The target is a bacterial (2E)-enoyl-[ACP] glycyltransferase.

Target sequence: MTSILELPEREALSLTDIDASFVKTVLTPYRESCRYLKKAYFQQQEDLGIQGMLMNGEFSIPESCYIDDTGHFNAVEYNICYNQIAYVHLGYCIKNGLIPELGDYDPDLFFEKQLSNFLIANLNSGFQSLINAKRFYGTFGIHTVKKTSRCVFLKTFCHFHDDEVGKSKGEVMLAILRPGP

Starting minibinder sequence: QSYSDFYRYIRLVIRYKEGGEPEVLIRDIYYLASVESKRERLIALAKAEYLEEYPGATIEVTVD

Structure prediction before any mutation:
Amino acid sequence: MTSILELPEREALSLTDIDASFVKTVLTPYRESCRYLKKAYFQQQEDLGIQGMLMNGEFSIPESCYIDDTGHFNAVEYNICYNQIAYVHLGYCIKNGLIPELGDYDPDLFFEKQLSNFLIANLNSGFQSLINAKRFYGTFGIHTVKKTSRCVFLKTFCHFHDDEVGKSKGEVMLAILRPGP
Amino acid sequence: QSYSDFYRYIRLVIRYKEGGEPEVLIRDIYYLASVESKRERLIALAKAEYLEEYPGATIEVTVD
């Protein structure tokens, strides 16, 4: 006589460290002193679509590349760090076919068009408390996707935290042009 | 409408040894607010995933 065991309900979670070589390749357009994203990992929750796909990163800005070092994370650095983690997220998702609306890109087209076709349409950043720029963390996600004949619009967020009370929050609209002929 | 209408997060502080030296890994796991009732299962899943990758690690969790 066999008994039927009730199995626990499960929600699939995938956590993937991004190869350092991939991060380096994506950041090739940046001067070495301005490559602030040091490590990244990808989170995916199945059945939650694009909103369940998040890129996480560890950052360090040991000194500013354009002004004397303040020791603090500022709006210029928000923009640079946002772009770096966004490129890694989108490059990874394109490589793995994870965003159907960007299915006309492949890795070769992504690297070819990275600078020309991936545009910030709007950026709103806030600095709720000072971040220790020597070591901090960011999370990038896409909460809205709209495909048109000319481009794909992404409403994104990117939040940064340090190991204490530092916090910065932002929302950014990306416009990704179709790759064309 | 901001991301906080859609997302919450937990933070894992993973302490482990690499070649006998103590190391720390910080992982933020964002989840959709619509599944907040499943947060404790998410924490358990995330801890299990990282313990598989880092056997013997100590994982401290904070929730925001």

Every structure and every effect on binding described here is computed rather than measured.

Problem: With the starting design as the baseline, what does R27G/Y30H, a pair of mutations in the binder's second strand, do?

Solution: The calculation disfavors it, and the baseline stays. Binder R27 originally rests against target Y41. Binder Y30 lies against target L54, T139 and F157, hydrogen-bonds to H161, and makes backbone hydrogen bonds to Q43 and Q45. The variant cannot be placed reliably on the target, so its contacts are unknown. Glycine may loosen the strand and histidine offers less nonpolar surface, but their effects cannot be separated here.

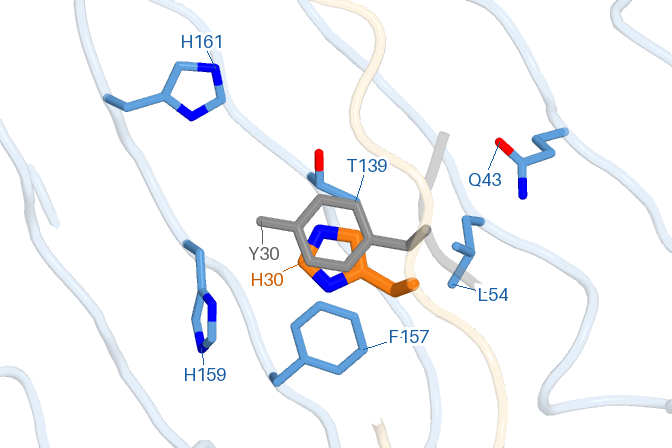
Y30H beside target Q43, L54, T139, F157, H159 and H161, with the old side chain gray, the new one orange and target residues blue. Throughout, dashed lines are the polar contacts of just the one model drawn; the discussion ignores those that don't recur across predictions.

Problem: How does Y54I, which replaces a ring with a branched side chain in a binder loop, compare?

Solution: It ranks about level with the baseline and is not kept. Neither tyrosine nor isoleucine holds a lasting contact with the target, which may explain the indifference. Elsewhere, binder Y7 gains a hydrogen bond to target H143 and binder I29 meets target L15, without a clear benefit.

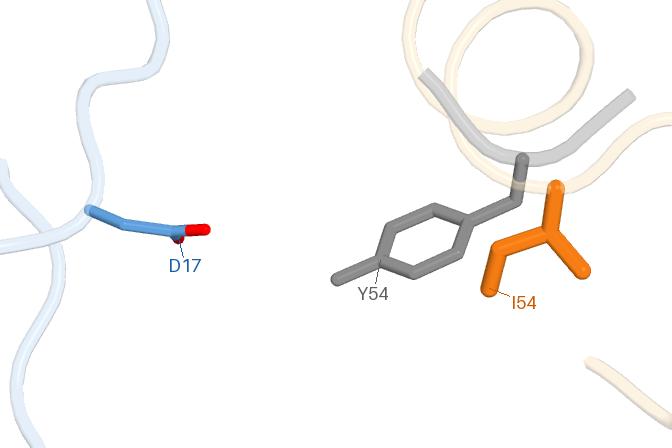
Y54I, shown with target D17.

Problem: What happens when the second strand takes an acid through Y30E?

Solution: This variant is disfavored by the calculation and set aside. No dependable model of the complex emerges, so the explanation rests on what tyrosine was doing. Its ring covers a largely nonpolar patch formed by target L54, T139 and F157. Glutamate would probably cover that patch poorly, and burying its charge would be costly.

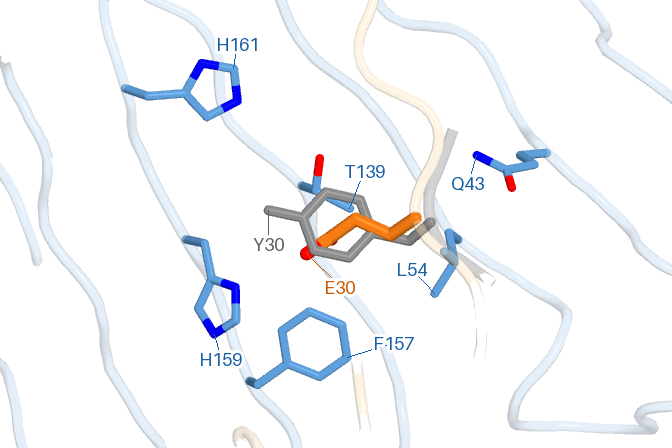
Y30E among target Q43, L54, T139, F157, H159 and H161.

Problem: What is the effect of Q1H/Y54V, at the binder's first residue and in a loop?

Solution: The pair is disfavored, leaving the baseline in place. Binder Q1 only grazes target E171, and binder Y54 has no persistent partner on the target, yet the variant has no trustworthy bound arrangement. The contacts do not explain this result.

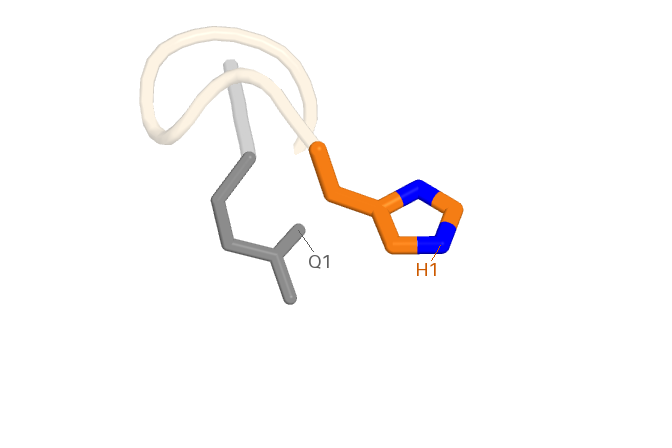
Q1H, with no target residue near enough to draw.

Problem: How does the binder fare with R27N, a shorter, neutral side chain in the second strand?

Solution: The calculation disfavors the mutation, so arginine stays. Binder R27 lies against target Y41, whereas the asparagine variant cannot be positioned with confidence. Arginine's long chain and flat, charged tip suit an aromatic ring, and asparagine may be too short to substitute. It is also generally less at home in a strand.

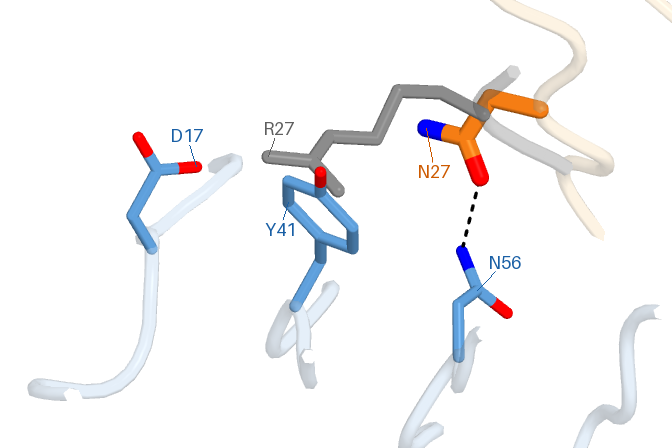
R27N near target D17, Y41 and N56.

Problem: What follows from replacing two acids in the binder's helix with E49V/E53H?

Solution: The calculation has no real preference, and the baseline is retained. Binder E49 touches target L15, while V49 touches both L5 and L15. Binder E53 sits near the like-charged target D17, while H53 contacts target M1 and hydrogen-bonds to S3. Binder L45 also reaches target L7. Additional contacts do not necessarily improve predicted binding.

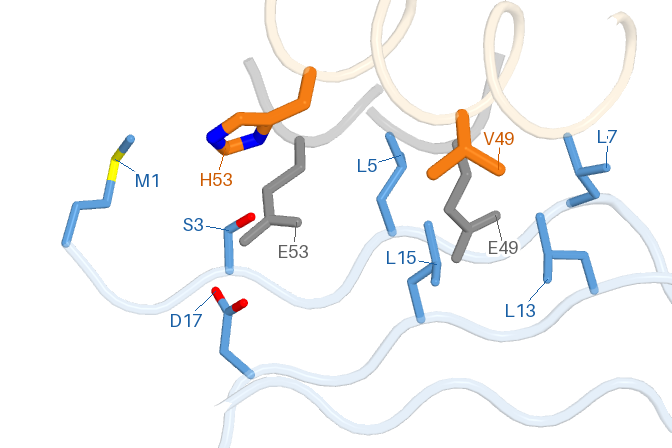
E49V/E53H with target M1, S3, L5, L7, L13, L15 and D17.

Problem: Where does D28F, an acid exchanged for an aromatic ring in the second strand, rank?

Solution: It is favored by the calculation and becomes the baseline. Binder D28 makes a backbone hydrogen bond to target Y41. F28 keeps that bond and adds packing against target Y137 and H161, whose rings probably suit phenylalanine better than a small, charged group. Elsewhere, binder S4 meets target H159 and binder I29 meets target L15, although binder R11 loses its hydrogen bond to the backbone of target D162.

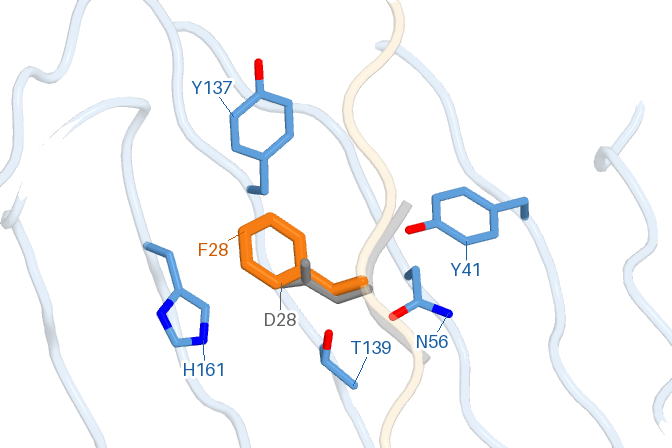
D28F beside target Y41, N56, Y137, T139 and H161.

Problem: With F28 in place, what does I26T do on the same strand?

Solution: The calculation favors it, and T26 is carried forward. Binder I26 lies against target Y137 and D163. Threonine keeps the Y137 contact and hydrogen-bonds to D163, while binder R11 regains its bond to the backbone of target D162. Threonine appears to match this mixed site, being branched like isoleucine but offering a hydroxyl to the acid.

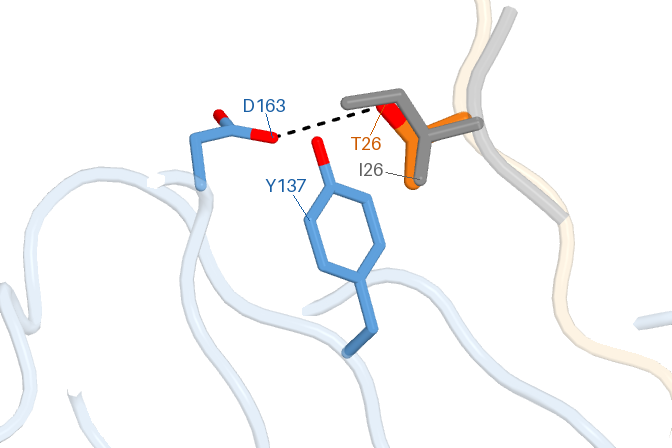
I26T with target Y137 and D163.

Problem: How does a charge reversal in the first strand, R11E, turn out?

Solution: It is strongly disfavored and is dropped. Binder R11 hydrogen-bonds to the backbone of target D162, but E11 finds no stable contact. Glutamate cannot donate that bond, and target D162, D163 and E164 probably repel it. Binder S4 also loses a hydrogen bond to target H159. A new hydrogen bond from binder Y9 to target K167 and a salt bridge from binder K38 to target D47 do not compensate.

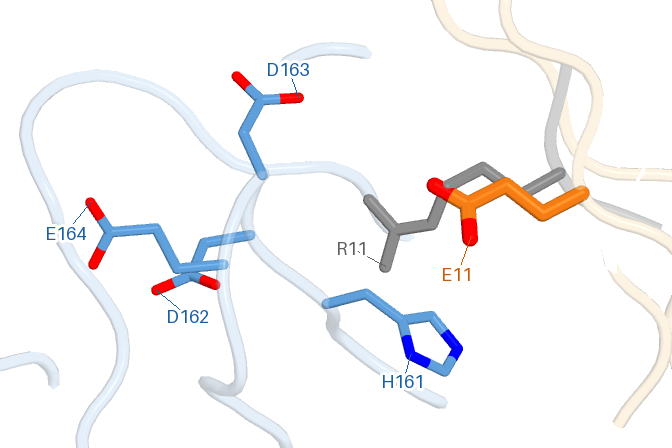
R11E near target H161, D162, D163 and E164.

Problem: What comes of I29A, which leaves a methyl side chain in the second strand?

Solution: The calculation disfavors it by a wide margin, so I29 remains. Binder I29 nestles against target L13 and L15, whereas alanine merely brushes target Q43. The likely cost is the loss of hydrophobic packing, since a methyl group is too small to fill the space beside those leucines.

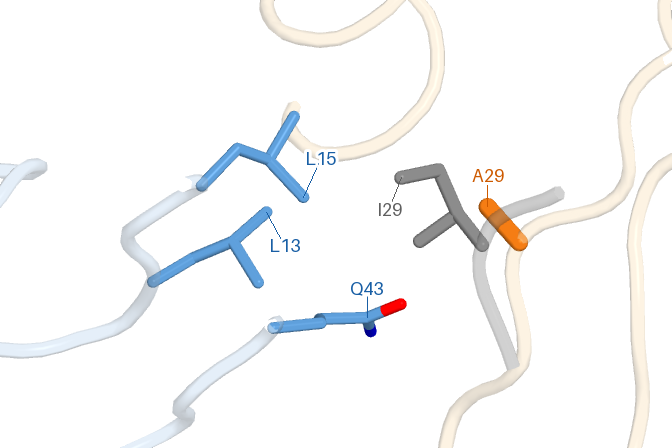
I29A beside target L13, L15 and Q43.

Problem: Does L42H, in the binder's helix, change the ranking?

Solution: Yes, the variant is disfavored, and leucine is kept. Binder L42 sits against target L13, while H42 instead hydrogen-bonds to target Q45. Binder S4 also loses its packing against target E171. A polar bond that competes with water seems a poor trade for contact between leucines.

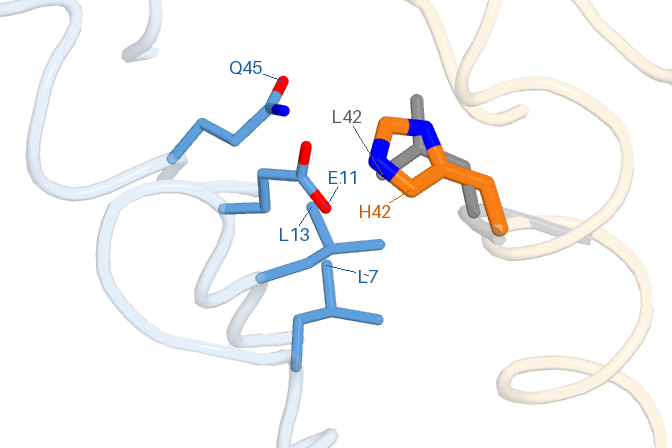
L42H with target L7, E11, L13 and Q45.

Problem: What does a larger ring, Y3W, do in the binder's opening loop?

Solution: The result is essentially unchanged, and Y3 stays. Both residues contact target H143, K155, T156 and E171, hydrogen-bond to the backbone of T156, and bond through their own backbone to E171. Tryptophan gives up contact with target F157, while binder Y7 gains one with target Q51. The two rings appear to do much the same job.

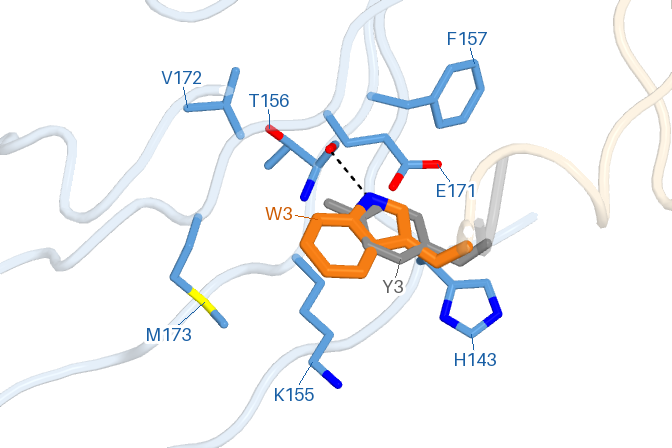
Y3W among target H143, K155, T156, F157, E171, V172 and M173.

Problem: How does R11I/F28K, with mutations in the first and second strands, compare with the baseline?

Solution: It is heavily disfavored by the calculation, and neither mutation is kept. Binder I11 lacks arginine's bond to the backbone of target D162. Binder K28 still touches target H161 but loses the packing against Y137 and the backbone bond to Y41. The opening loop suffers too: binder Y3 loses its bond to target T156, and binder S4 loses packing on target H159 and a bond to E171. Either mutation could contribute to the drop.

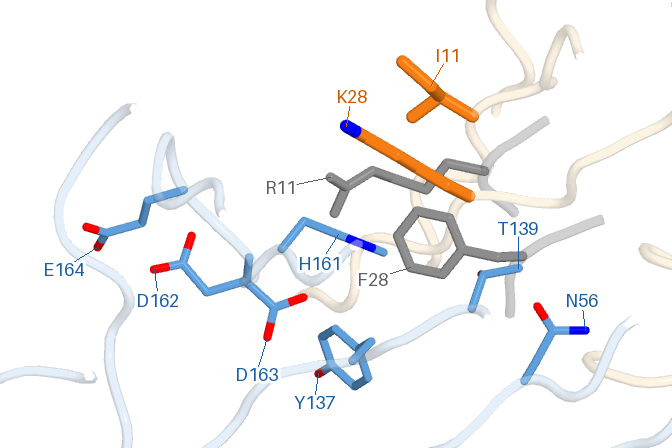
R11I/F28K with target N56, Y137, T139, H161, D162, D163 and E164.

Problem: What happens when the two helix glutamates are changed by E49H/E53K?

Solution: This pair is favored by the calculation, and both mutations join the baseline. Binder E49 only skims target L15, whereas H49 settles against it. Binder K53 replaces a like-charge encounter with a salt bridge to target D17. Since E49V/E53H removed the same acids from an earlier baseline to little effect, the salt bridge is a plausible source of the gain, but no variant isolates it.

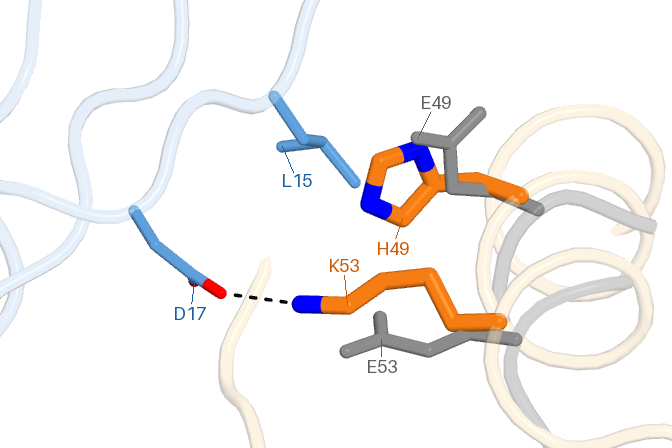
E49H/E53K beside target L15 and D17.

Problem: On this baseline, where does Y3W/R8K, in the opening loop and first strand, rank?

Solution: It comes out about even and is not adopted. Binder W3 keeps tyrosine's packing and its backbone bond to target E171, but lacks the hydrogen bond to target T156. Neither arginine nor lysine at binder position 8 engages the target consistently. New contacts of binder F6 with target H143 and binder Y7 with target Q51 may offset the lost bond.

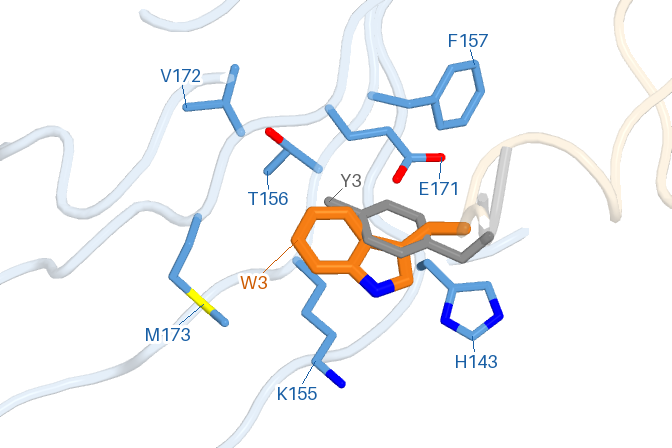
Y3W with target H143, K155, T156, F157, E171, V172 and M173.

Problem: What is the effect of Y9R, which puts a positive charge in the first strand?

Solution: The calculation disfavors it, and tyrosine stays. Binder Y9 leans on target H161. R9 keeps that contact and adds a hydrogen bond to it, and binder R11 gains a salt bridge with target D163. However, binder Y3 loses both its packing and its hydrogen bond with target T156, and binder S4 loses its backbone bond to target E171. The losses in the opening loop may outweigh the local gains.

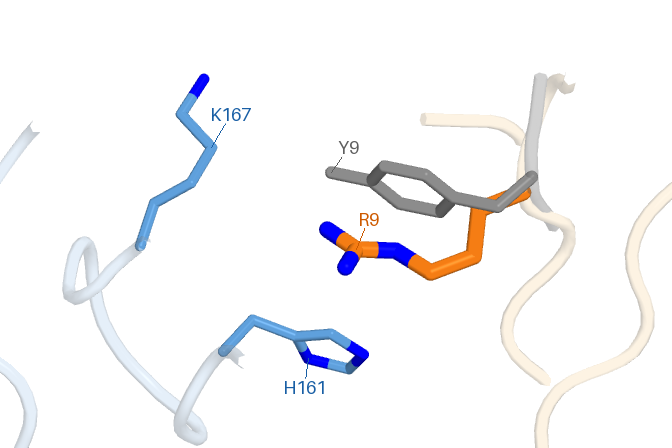
Y9R near target H161 and K167.

The best design overall carries I26T/D28F/E49H/E53K and is strongly favored by the calculation over the start, with a confidently predicted interface.

Final sequence: QSYSDFYRYIRLVIRYKEGGEPEVLTRFIYYLASVESKRERLIALAKAHYLEKYPGATIEVTVD

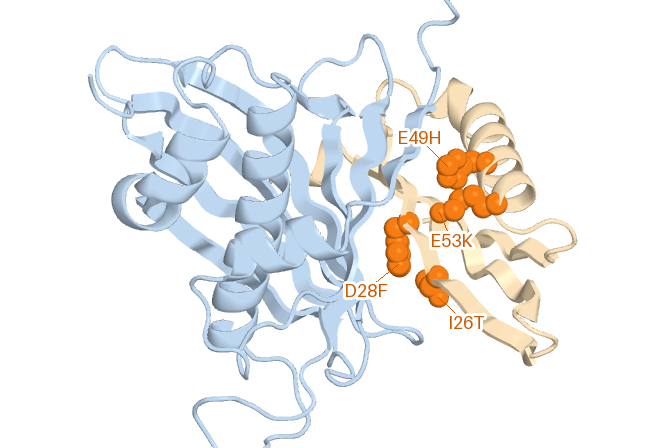
The whole final complex, with the target pale blue, the binder pale orange and side chains that differ from the start as orange spheres.

The predictions favor a binder whose second strand makes backbone hydrogen bonds to target Y41 and Q43 and matches the surface alongside. That means binder T26 for target Y137 and D163, a long arginine at 27 for target Y41, an aromatic ring at 28 for target Y137 and H161, a bulky hydrophobe at 29 for target L13 and L15, and tyrosine at 30 for the patch around target F157.

Around this strand, they favor binder Y9 against target H161 and binder R11 reaching the backbone of target D162. In the helix, they prefer leucine at 42 against target L13, and the pairing of histidine at 49 and lysine at 53 facing target L15 and D17. Binder position 3 accepts tyrosine or tryptophan.

The predictions argue against acids at binder positions 11 and 30, shorter side chains at 27 and 29, and histidine at 42 or arginine at 9, where a new hydrogen bond comes with lost packing.